# Designing an antibody Fv against a bacterial ABM domain-containing protein

The starting design is an antibody Fv that meets its target, a bacterial ABM domain-containing protein, mostly through VH. Residues are numbered sequentially along each chain.

Target: MPENLTVIAHLRAKPGQETALRDALTALVEPTLREPGCIAYDLHVAVDEAGSFHFHEVWRGPDEHAANLQRPHLRAFLAQADDLLDGDIHVNLLRRLAPVT

Starting design: VH: DVQLQESGPSLVKPSQTLSLTCSVTGDSIHTNLWSWIRKFPGNRLEYMGYVMYGGLSSYNPSLKSRISITRDTSKNQYYLDLNSVTTEDTATYYCANDVKGYWGQGTLVTVSA VL: DIVLTQSPATLSVTPGNSVSLSCRASQSVEESLHWYQQKSHESPRLLIKYASTLESGIPSRFSGSGSGTDFTLSINSVETEDFGMYFCQQVYSMPATFGGGTKLEIK

Predicted starting complex, target first:
Amino acid sequence: MPENLTVIAHLRAKPGQETALRDALTALVEPTLREPGCIAYDLHVAVDEAGSFHFHEVWRGPDEHAANLQRPHLRAFLAQADDLLDGDIHVNLLRRLAPVT
Amino acid sequence: DVQLQESGPSLVKPSQTLSLTCSVTGDSIHTNLWSWIRKFPGNRLEYMGYVMYGGLSSYNPSLKSRISITRDTSKNQYYLDLNSVTTEDTATYYCANDVKGYWGQGTLVTVSA
Amino acid sequence: DIVLTQSPATLSVTPGNSVSLSCRASQSVEESLHWYQQKSHESPRLLIKYASTLESGIPSRFSGSGSGTDFTLSINSVETEDFGMYFCQQVYSMPATFGGGTKLEIK
Repeated sequence: MPENLTVIAHLRAKPGQETALRDALTALVEPTLREPGCIAYDLHVAVDEAGSFHFHEVWRGPDEHAANLQRPHLRAFLAQADDLLDGDIHVNLLRRLAPVT
Repeated sequence: DVQLQESGPSLVKPSQTLSLTCSVTGDSIHTNLWSWIRKFPGNRLEYMGYVMYGGLSSYNPSLKSRISITRDTSKNQYYLDLNSVTTEDTATYYCANDVKGYWGQGTLVTVSA
Repeated sequence: DIVLTQSPATLSVTPGNSVSLSCRASQSVEESLHWYQQKSHESPRLLIKYASTLESGIPSRFSGSGSGTDFTLSINSVETEDFGMYFCQQVYSMPATFGGGTKLEIK
């Protein structure tokens, strides 16, 4: 059986854009959770850096993650991302090893 | 103004690798999705794939064994490598930003002995 | 792959008349369908995104409708600059396939 895809994405706000980035990322959560292939879509902020955010995502597979990139809510965020982000979005694609059940 | 400009050879011999560069000005490529699309003689368009934020790539399965799309954010460029070309790869190649709807002007690549 | 079938293949129209172009998907793409125009020797130009949203800078005589599998691009009062190829593209699933195109030509 194909295994779920885990994605860790790290986003850092430009200085002075921390609240704006938080609000933009928070707005992605509910629409993304409604996508058929989305199993988890958790937004975190670093305990020691207010403008440093992480998504922990779980998707049914690579195709569903790719479809998320085409959704209007994600594209709307990407259209403004250069104004909000300091540097790149860092993404890791992962296969969960534990727990297995 | 955002501009995408394809560059590379206009003639490639069969079995060689077709390598193209897309130079982007007026926008940064470190976010979004950045695509390669080609148009065959006869007006058929084929979505080849993209490189996305984080430097990850996704490809049309029909090309998966031959295609590589990569980027260099320090140069604000992204690239197409298509291996083992045949005359059926003759097409106009476009770079594009899917999210913002911007396209380069296209470059014709002819594969001929 | 999701197949997009455009019809008609060619549509001849006198400037000033209105036309509708069809795009049918082999499975539901919800509203994730874009429309492009391509004139000779030019790159494609995005007209409509997500079935019905007019792209900035595109004349209001262009409109899009539909969802699921059946989509329509409408051009009210065709102008001479509108002649060329029209393509639909689905962006629901990878690969983001295109239709075969409709050629809009002067009658």

CDR-H1 lies against target L78, A81, D82 and D88, while CDR-H2 covers the hydrophobic target residues L69, I89, V91 and L93. CDR-H3 reaches target R75 and L78, and VL rests tyrosines on target R71, P72 and R75. All the structures and binding outcomes here are computed, and none has been measured. Each mutant is made from the incumbent, the best design so far, and compared with it.

1. Is VH G54F enhancing, neutral or detrimental for affinity? Strongly detrimental, by prediction. In CDR-H2, the glycine's backbone hydrogen-bonds to the backbone of target I89. With phenylalanine there, the complex cannot be placed reliably. Backbones that approach this closely probably leave little room for a ring.

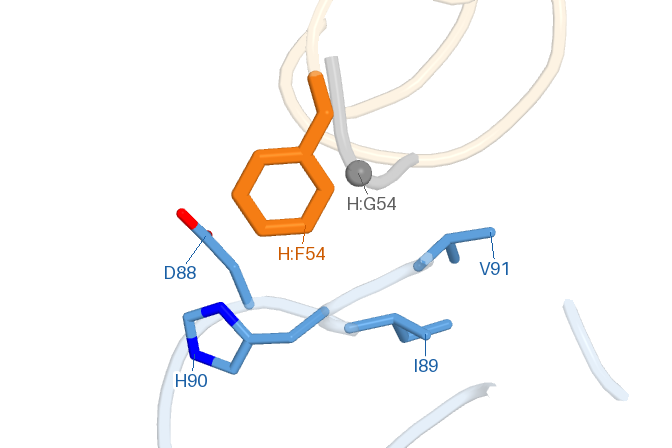
VH G54F beside target D88, I89, H90 and V91, with the old residue in gray, the new in orange and the target's in blue. Dashes in these pictures mark polar contacts in a single prediction; the text counts only contacts that most of the models share.

2. Would you keep the VL Y50R mutant or drop it? Drop it; predicted binding suffers badly. This CDR-L2 tyrosine lies against target P72 and R75, whereas the arginine mutant finds no convincing way to dock. A likely cause is that it gives up a flat packing surface and brings positive charge toward target R71 and R75.

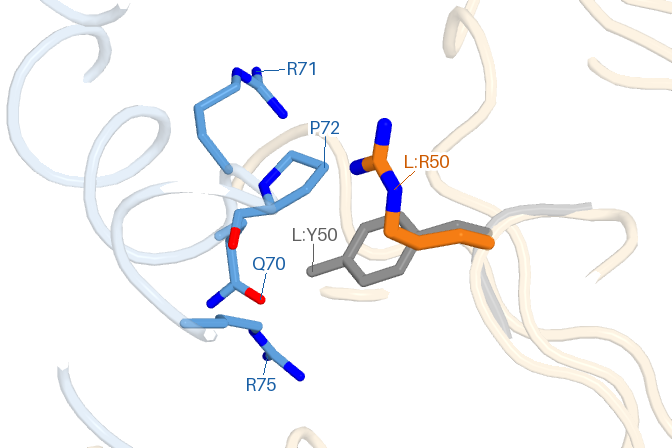
VL Y50R laid onto the incumbent's pose, with target Q70, R71, P72 and R75.

3. Is VH G54L tolerated without loss of affinity? No, much of the predicted affinity is lost. Where glycine bonds to the backbone of target I89, leucine leaves the binding geometry uncertain. Leucine is smaller and more flexible than phenylalanine, so the difficulty seems to extend beyond rigid rings.

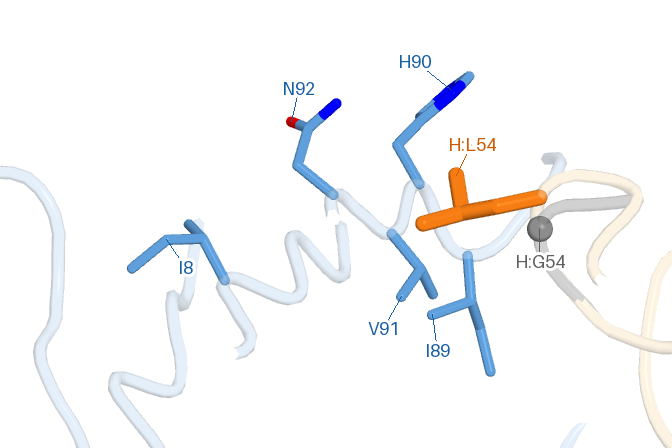
VH G54L laid onto the incumbent's pose, with target I8 and I89 through N92.

4. How is binding affected by VL Y50M? Negatively, in the prediction. Methionine only grazes target P72 and R75, against which tyrosine sits snugly. It is hydrophobic and avoids arginine's charge, but a thin, flexible chain appears to be a poor substitute for an aromatic face.

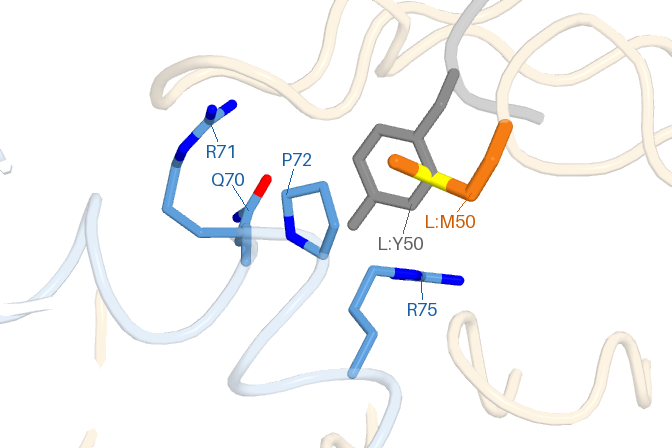
VL Y50M beside target Q70, R71, P72 and R75.

5. In what direction, if any, would VH G54D move binding? Steeply downward, as modelled. The arrangement that joins glycine to target I89 again gives way to no dependable structure. Since a short, charged side chain fares as poorly as the hydrophobic ones, the position may need glycine's small size or its unusual backbone freedom.

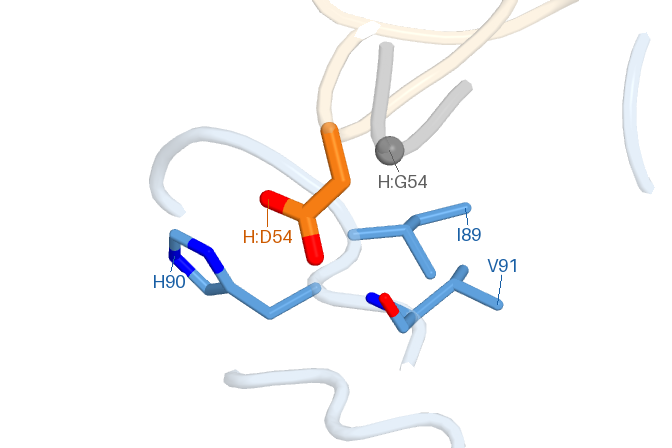
VH G54D laid onto the incumbent's pose, with target I89, H90 and V91.

6. Is VH G101D an upgrade over the incumbent? Yes, it is a predicted upgrade, and this mutant becomes the incumbent. Neither glycine nor aspartate at this CDR-H3 position keeps a consistent contact with the target, so the contacts do not explain the gain. An effect on the loop's shape is possible, but that is conjecture.

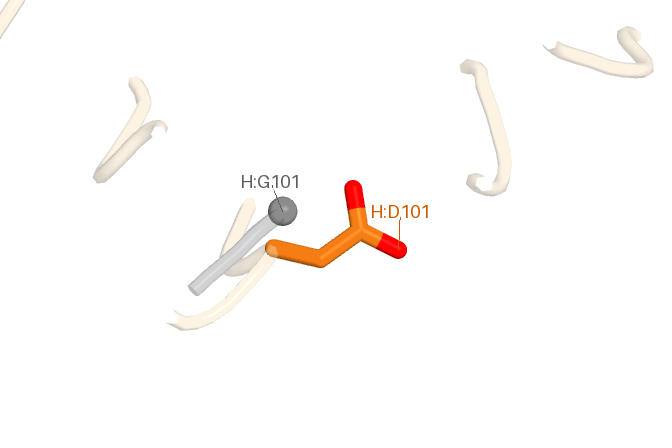
VH G101D, with no target residue near enough to be drawn.

7. How would you classify VH G54R: enhancing, neutral or detrimental? Severely detrimental to computed affinity. The bond to target I89 is replaced by one to the backbone of target V91, and the Fv shifts. VH L33 and Y50 now reach target A66, and VH Y53 bonds to target H65, but VH T31 and N32 lose their hydrogen bonds to target D82 and L78. Arginine apparently fits only by displacing the interface, at a cost the new contacts do not repay.

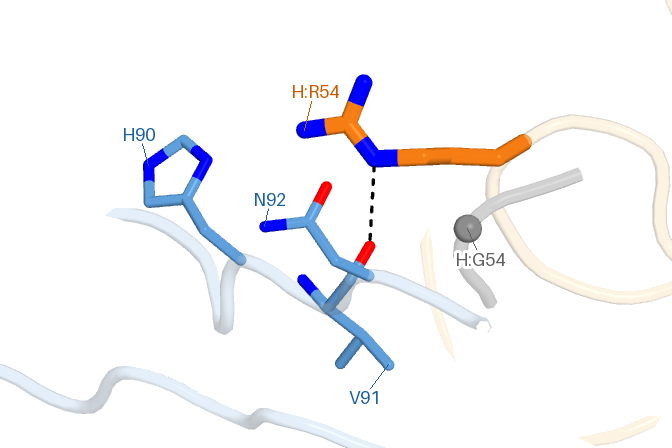
VH G54R with target H90, V91 and N92, the old binder laid onto the new pose.

8. Should we keep VL Y50F or drop it? Keep it; predicted binding improves, and the mutation is carried forward with VH G101D. Beforehand, the tyrosine touches target P72 and hydrogen-bonds to the backbone of target Q70. Phenylalanine lacks that hydroxyl and lies across target R71, P72 and R75. The Fv moves too: VH L33 meets target A66 and Q70, and VH Y50 bonds to the backbone of target P62. VH H30 leaves target D88 and VH T31 loses its bond to target D82, while VH D27 escapes the like charge of that same aspartate. The benefit may owe more to this resettling than to the ring itself.

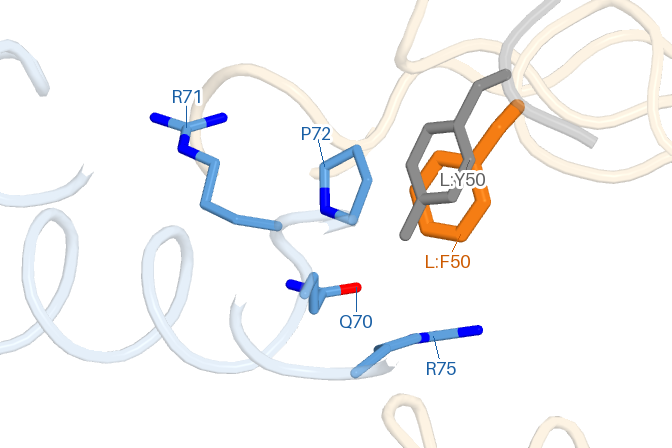
VL Y50F beside target Q70, R71, P72 and R75.

9. Can the design take VL F50I without losing affinity? No, the expected loss is large. Isoleucine still touches target P72 and R75 but misses R71, and VH L33 parts from target Q70. Together with the methionine mutant, this suggests that hydrophobicity is not enough and that the site favors a broad, flat ring.

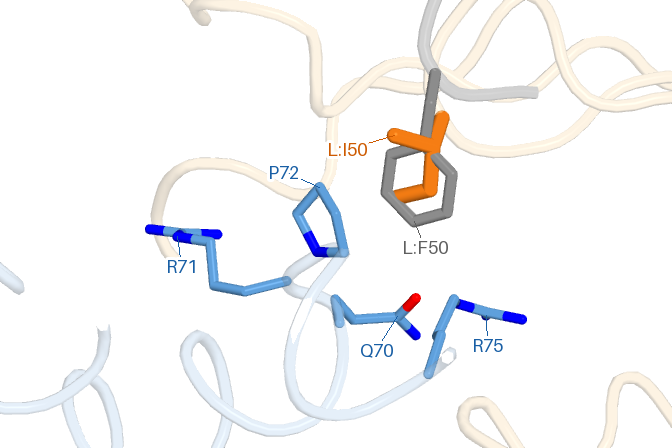
VL F50I beside target Q70, R71, P72 and R75.

10. How does VH I29K affect binding? Positively, as computed, and the mutant takes over as incumbent. The CDR-H1 isoleucine has no lasting contact with the target. Lysine forms a salt bridge with target D82 and lies against target D88, while neighboring VH H30 gains a hydrogen bond to target D82. A long, positive side chain plausibly suits this acidic edge of the site.

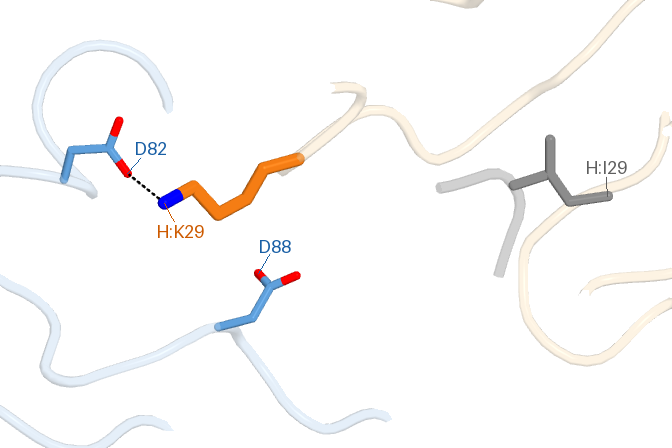
VH I29K with target D82 and D88, the old binder laid onto the new pose.

11. Which way, if at all, would VH Y50P move binding? Downward, by prediction. This CDR-H2 tyrosine hydrogen-bonds to the backbone of target P62 and D63 and to the D63 side chain, and rests on target A66. Proline holds none of these. VH L33, M52 and Y53 also lose contacts with target A66, L93 and H65, respectively, so its constrained backbone may disturb the surrounding structure as well.

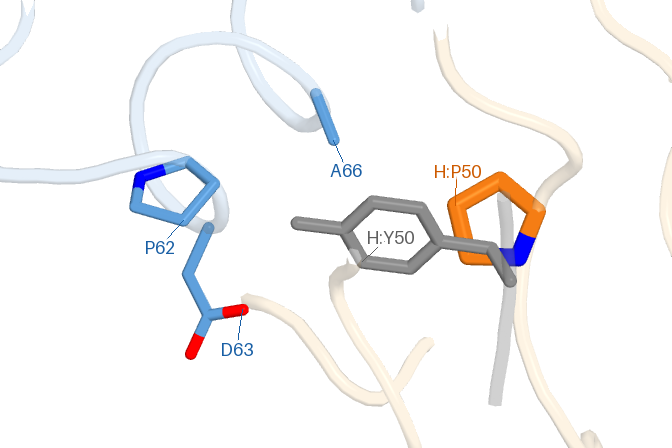
VH Y50P beside target P62, D63 and A66.

12. Is VL Y92R an upgrade for binding? No, it is predicted to be a major downgrade. The CDR-L3 tyrosine leans on target P36 and R71, and its backbone bonds to the latter. Arginine still touches both and adds a salt bridge to target E35, but it loses the backbone bond and sets its charge beside target R71. VL E30 and S32 also pick up polar contacts with that target arginine. Repulsion and the missing ring and bond probably outweigh these additions.

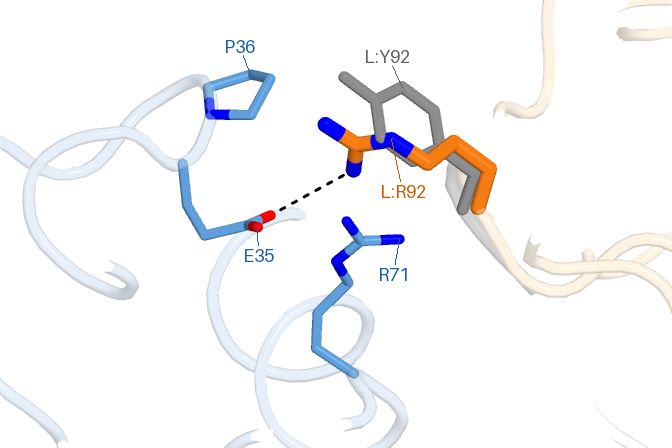
VL Y92R beside target E35, P36 and R71.

13. Would you call VH K100H enhancing, neutral or detrimental? Neutral for modelled affinity, so the incumbent stays. Lysine and histidine alike merely brush target Q70 from CDR-H3. Elsewhere, VH V99 gains contact with target R75 as VH L33 loses it with target A66. The position seems too peripheral for this exchange to matter.

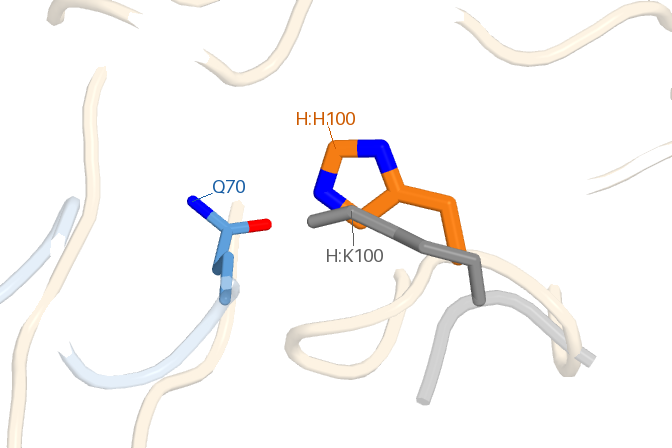
VH K100H beside target Q70.

14. Would you keep or drop VH S58R? Drop it; expected binding suffers greatly. The CDR-H2 serine hydrogen-bonds to target D63. Arginine might seem a natural partner for that aspartate, but instead it bonds to the backbone of target P62 and presses against P62 and A66. The Fv shifts, bringing VH T31 to target A81 and D82, while VH L33 leaves target A66 and Q70 and VH H30 loses its bond to target D82. The long side chain probably levers the interface out of place.

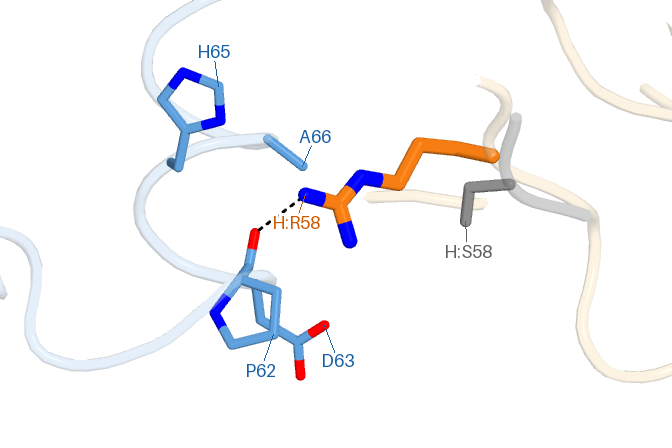
VH S58R with target P62, D63, H65 and A66, the old binder laid onto the new pose.

15. Is the reversion VL F50Y tolerated without loss of affinity? Yes, with predicted affinity about unchanged, and the incumbent keeps phenylalanine. That ring now contacts target Q70, R71, P72 and R75. Tyrosine retains the packing against P72 and R75 and hydrogen-bonds to R75 and the Q70 backbone, perhaps making up for the packing it loses. Phenylalanine's earlier advantage thus seems to depend on the surrounding design.

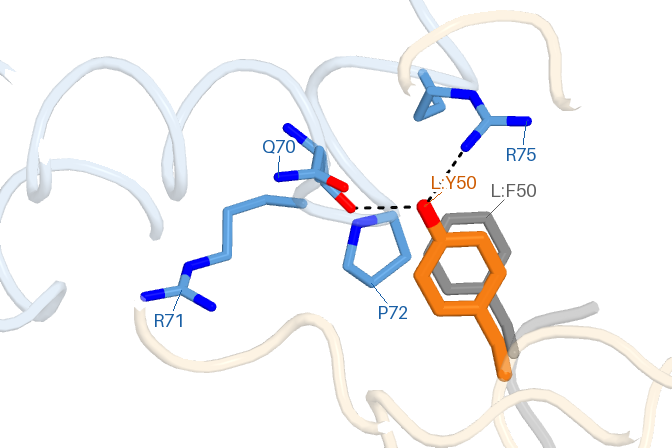
VL F50Y beside target Q70, R71, P72 and R75.

16. How is binding affected by VL M94Q? Hardly at all, in the prediction, and methionine stays. From CDR-L3, methionine touches target D63 and A66. Glutamine keeps the D63 contact and exchanges A66 for a hydrogen bond to target Q70. The backbone of VH D98 also bonds to target Q70, and VH Y50 settles against target D63. The polar gains appear to balance the lost packing.

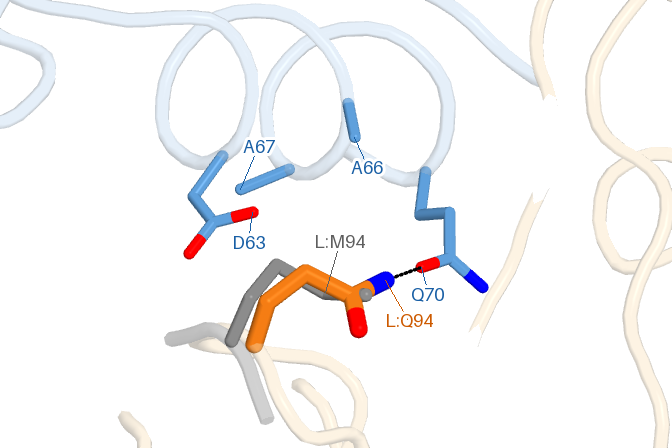
VL M94Q beside target D63, A66, A67 and Q70.

17. In what direction, if any, does VL S32Y move binding? Downward, as computed. The CDR-L1 serine scarcely reaches target R71 and P72, whereas tyrosine lies against both. The backbone of VL V91 gains a bond to target R71, but VL Y92 loses its packing there. The added ring may simply compete with a better-placed one.

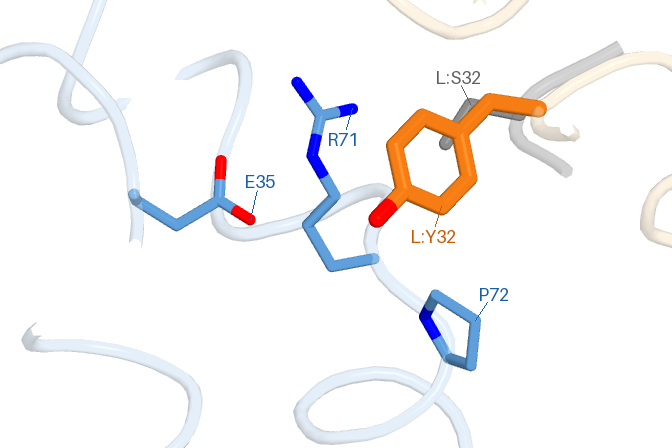
VL S32Y beside target E35, R71 and P72.

The best design overall is the mutant from trial 10, which carries VH I29K, VH G101D and VL Y50F. It is predicted to bind far better than the starting design, and its interface is modelled with confidence.

Final design: VH: DVQLQESGPSLVKPSQTLSLTCSVTGDSKHTNLWSWIRKFPGNRLEYMGYVMYGGLSSYNPSLKSRISITRDTSKNQYYLDLNSVTTEDTATYYCANDVKDYWGQGTLVTVSA VL: DIVLTQSPATLSVTPGNSVSLSCRASQSVEESLHWYQQKSHESPRLLIKFASTLESGIPSRFSGSGSGTDFTLSINSVETEDFGMYFCQQVYSMPATFGGGTKLEIK

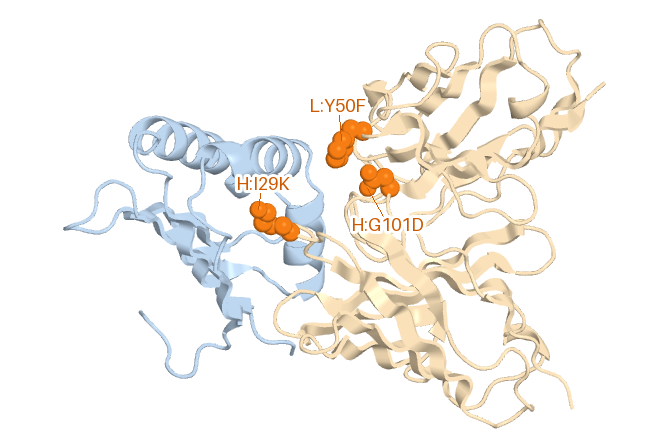
The whole final complex, with the target in pale blue, the binder in pale orange and the side chains that differ from the start as orange spheres.

What, then, does this target want from a binder? The predictions favor hydrophobic and aromatic side chains at the center, where VH L33, M52, Y53 and L56 together cover the target's helical P62, H65, A66 and L69 and its strand residues L5, V91 and L93. Beside them, target D63 is served by hydrogen bonds from a tyrosine at VH 50 and a small serine at VH 58.

The edges differ in charge. At acidic target D82 and D88, the predictions favor lysine at VH 29. Around target R71, P72 and R75, they favor uncharged rings: phenylalanine or tyrosine at VL 50, and tyrosine at VL 92. Aspartate at VH 101 helps for reasons the contacts do not reveal, while VH 100 accepts histidine and VL 94 accepts glutamine.

The predictions disfavor arginine or aliphatic replacements for the VL 50 ring, arginine at VL 92, proline at VH 50, and added bulk at VH 58 or VL 32. They also disfavor every replacement tried for VH G54, although all were tried before the Fv settled into its final pose. A new contact is best weighed against the contacts it displaces.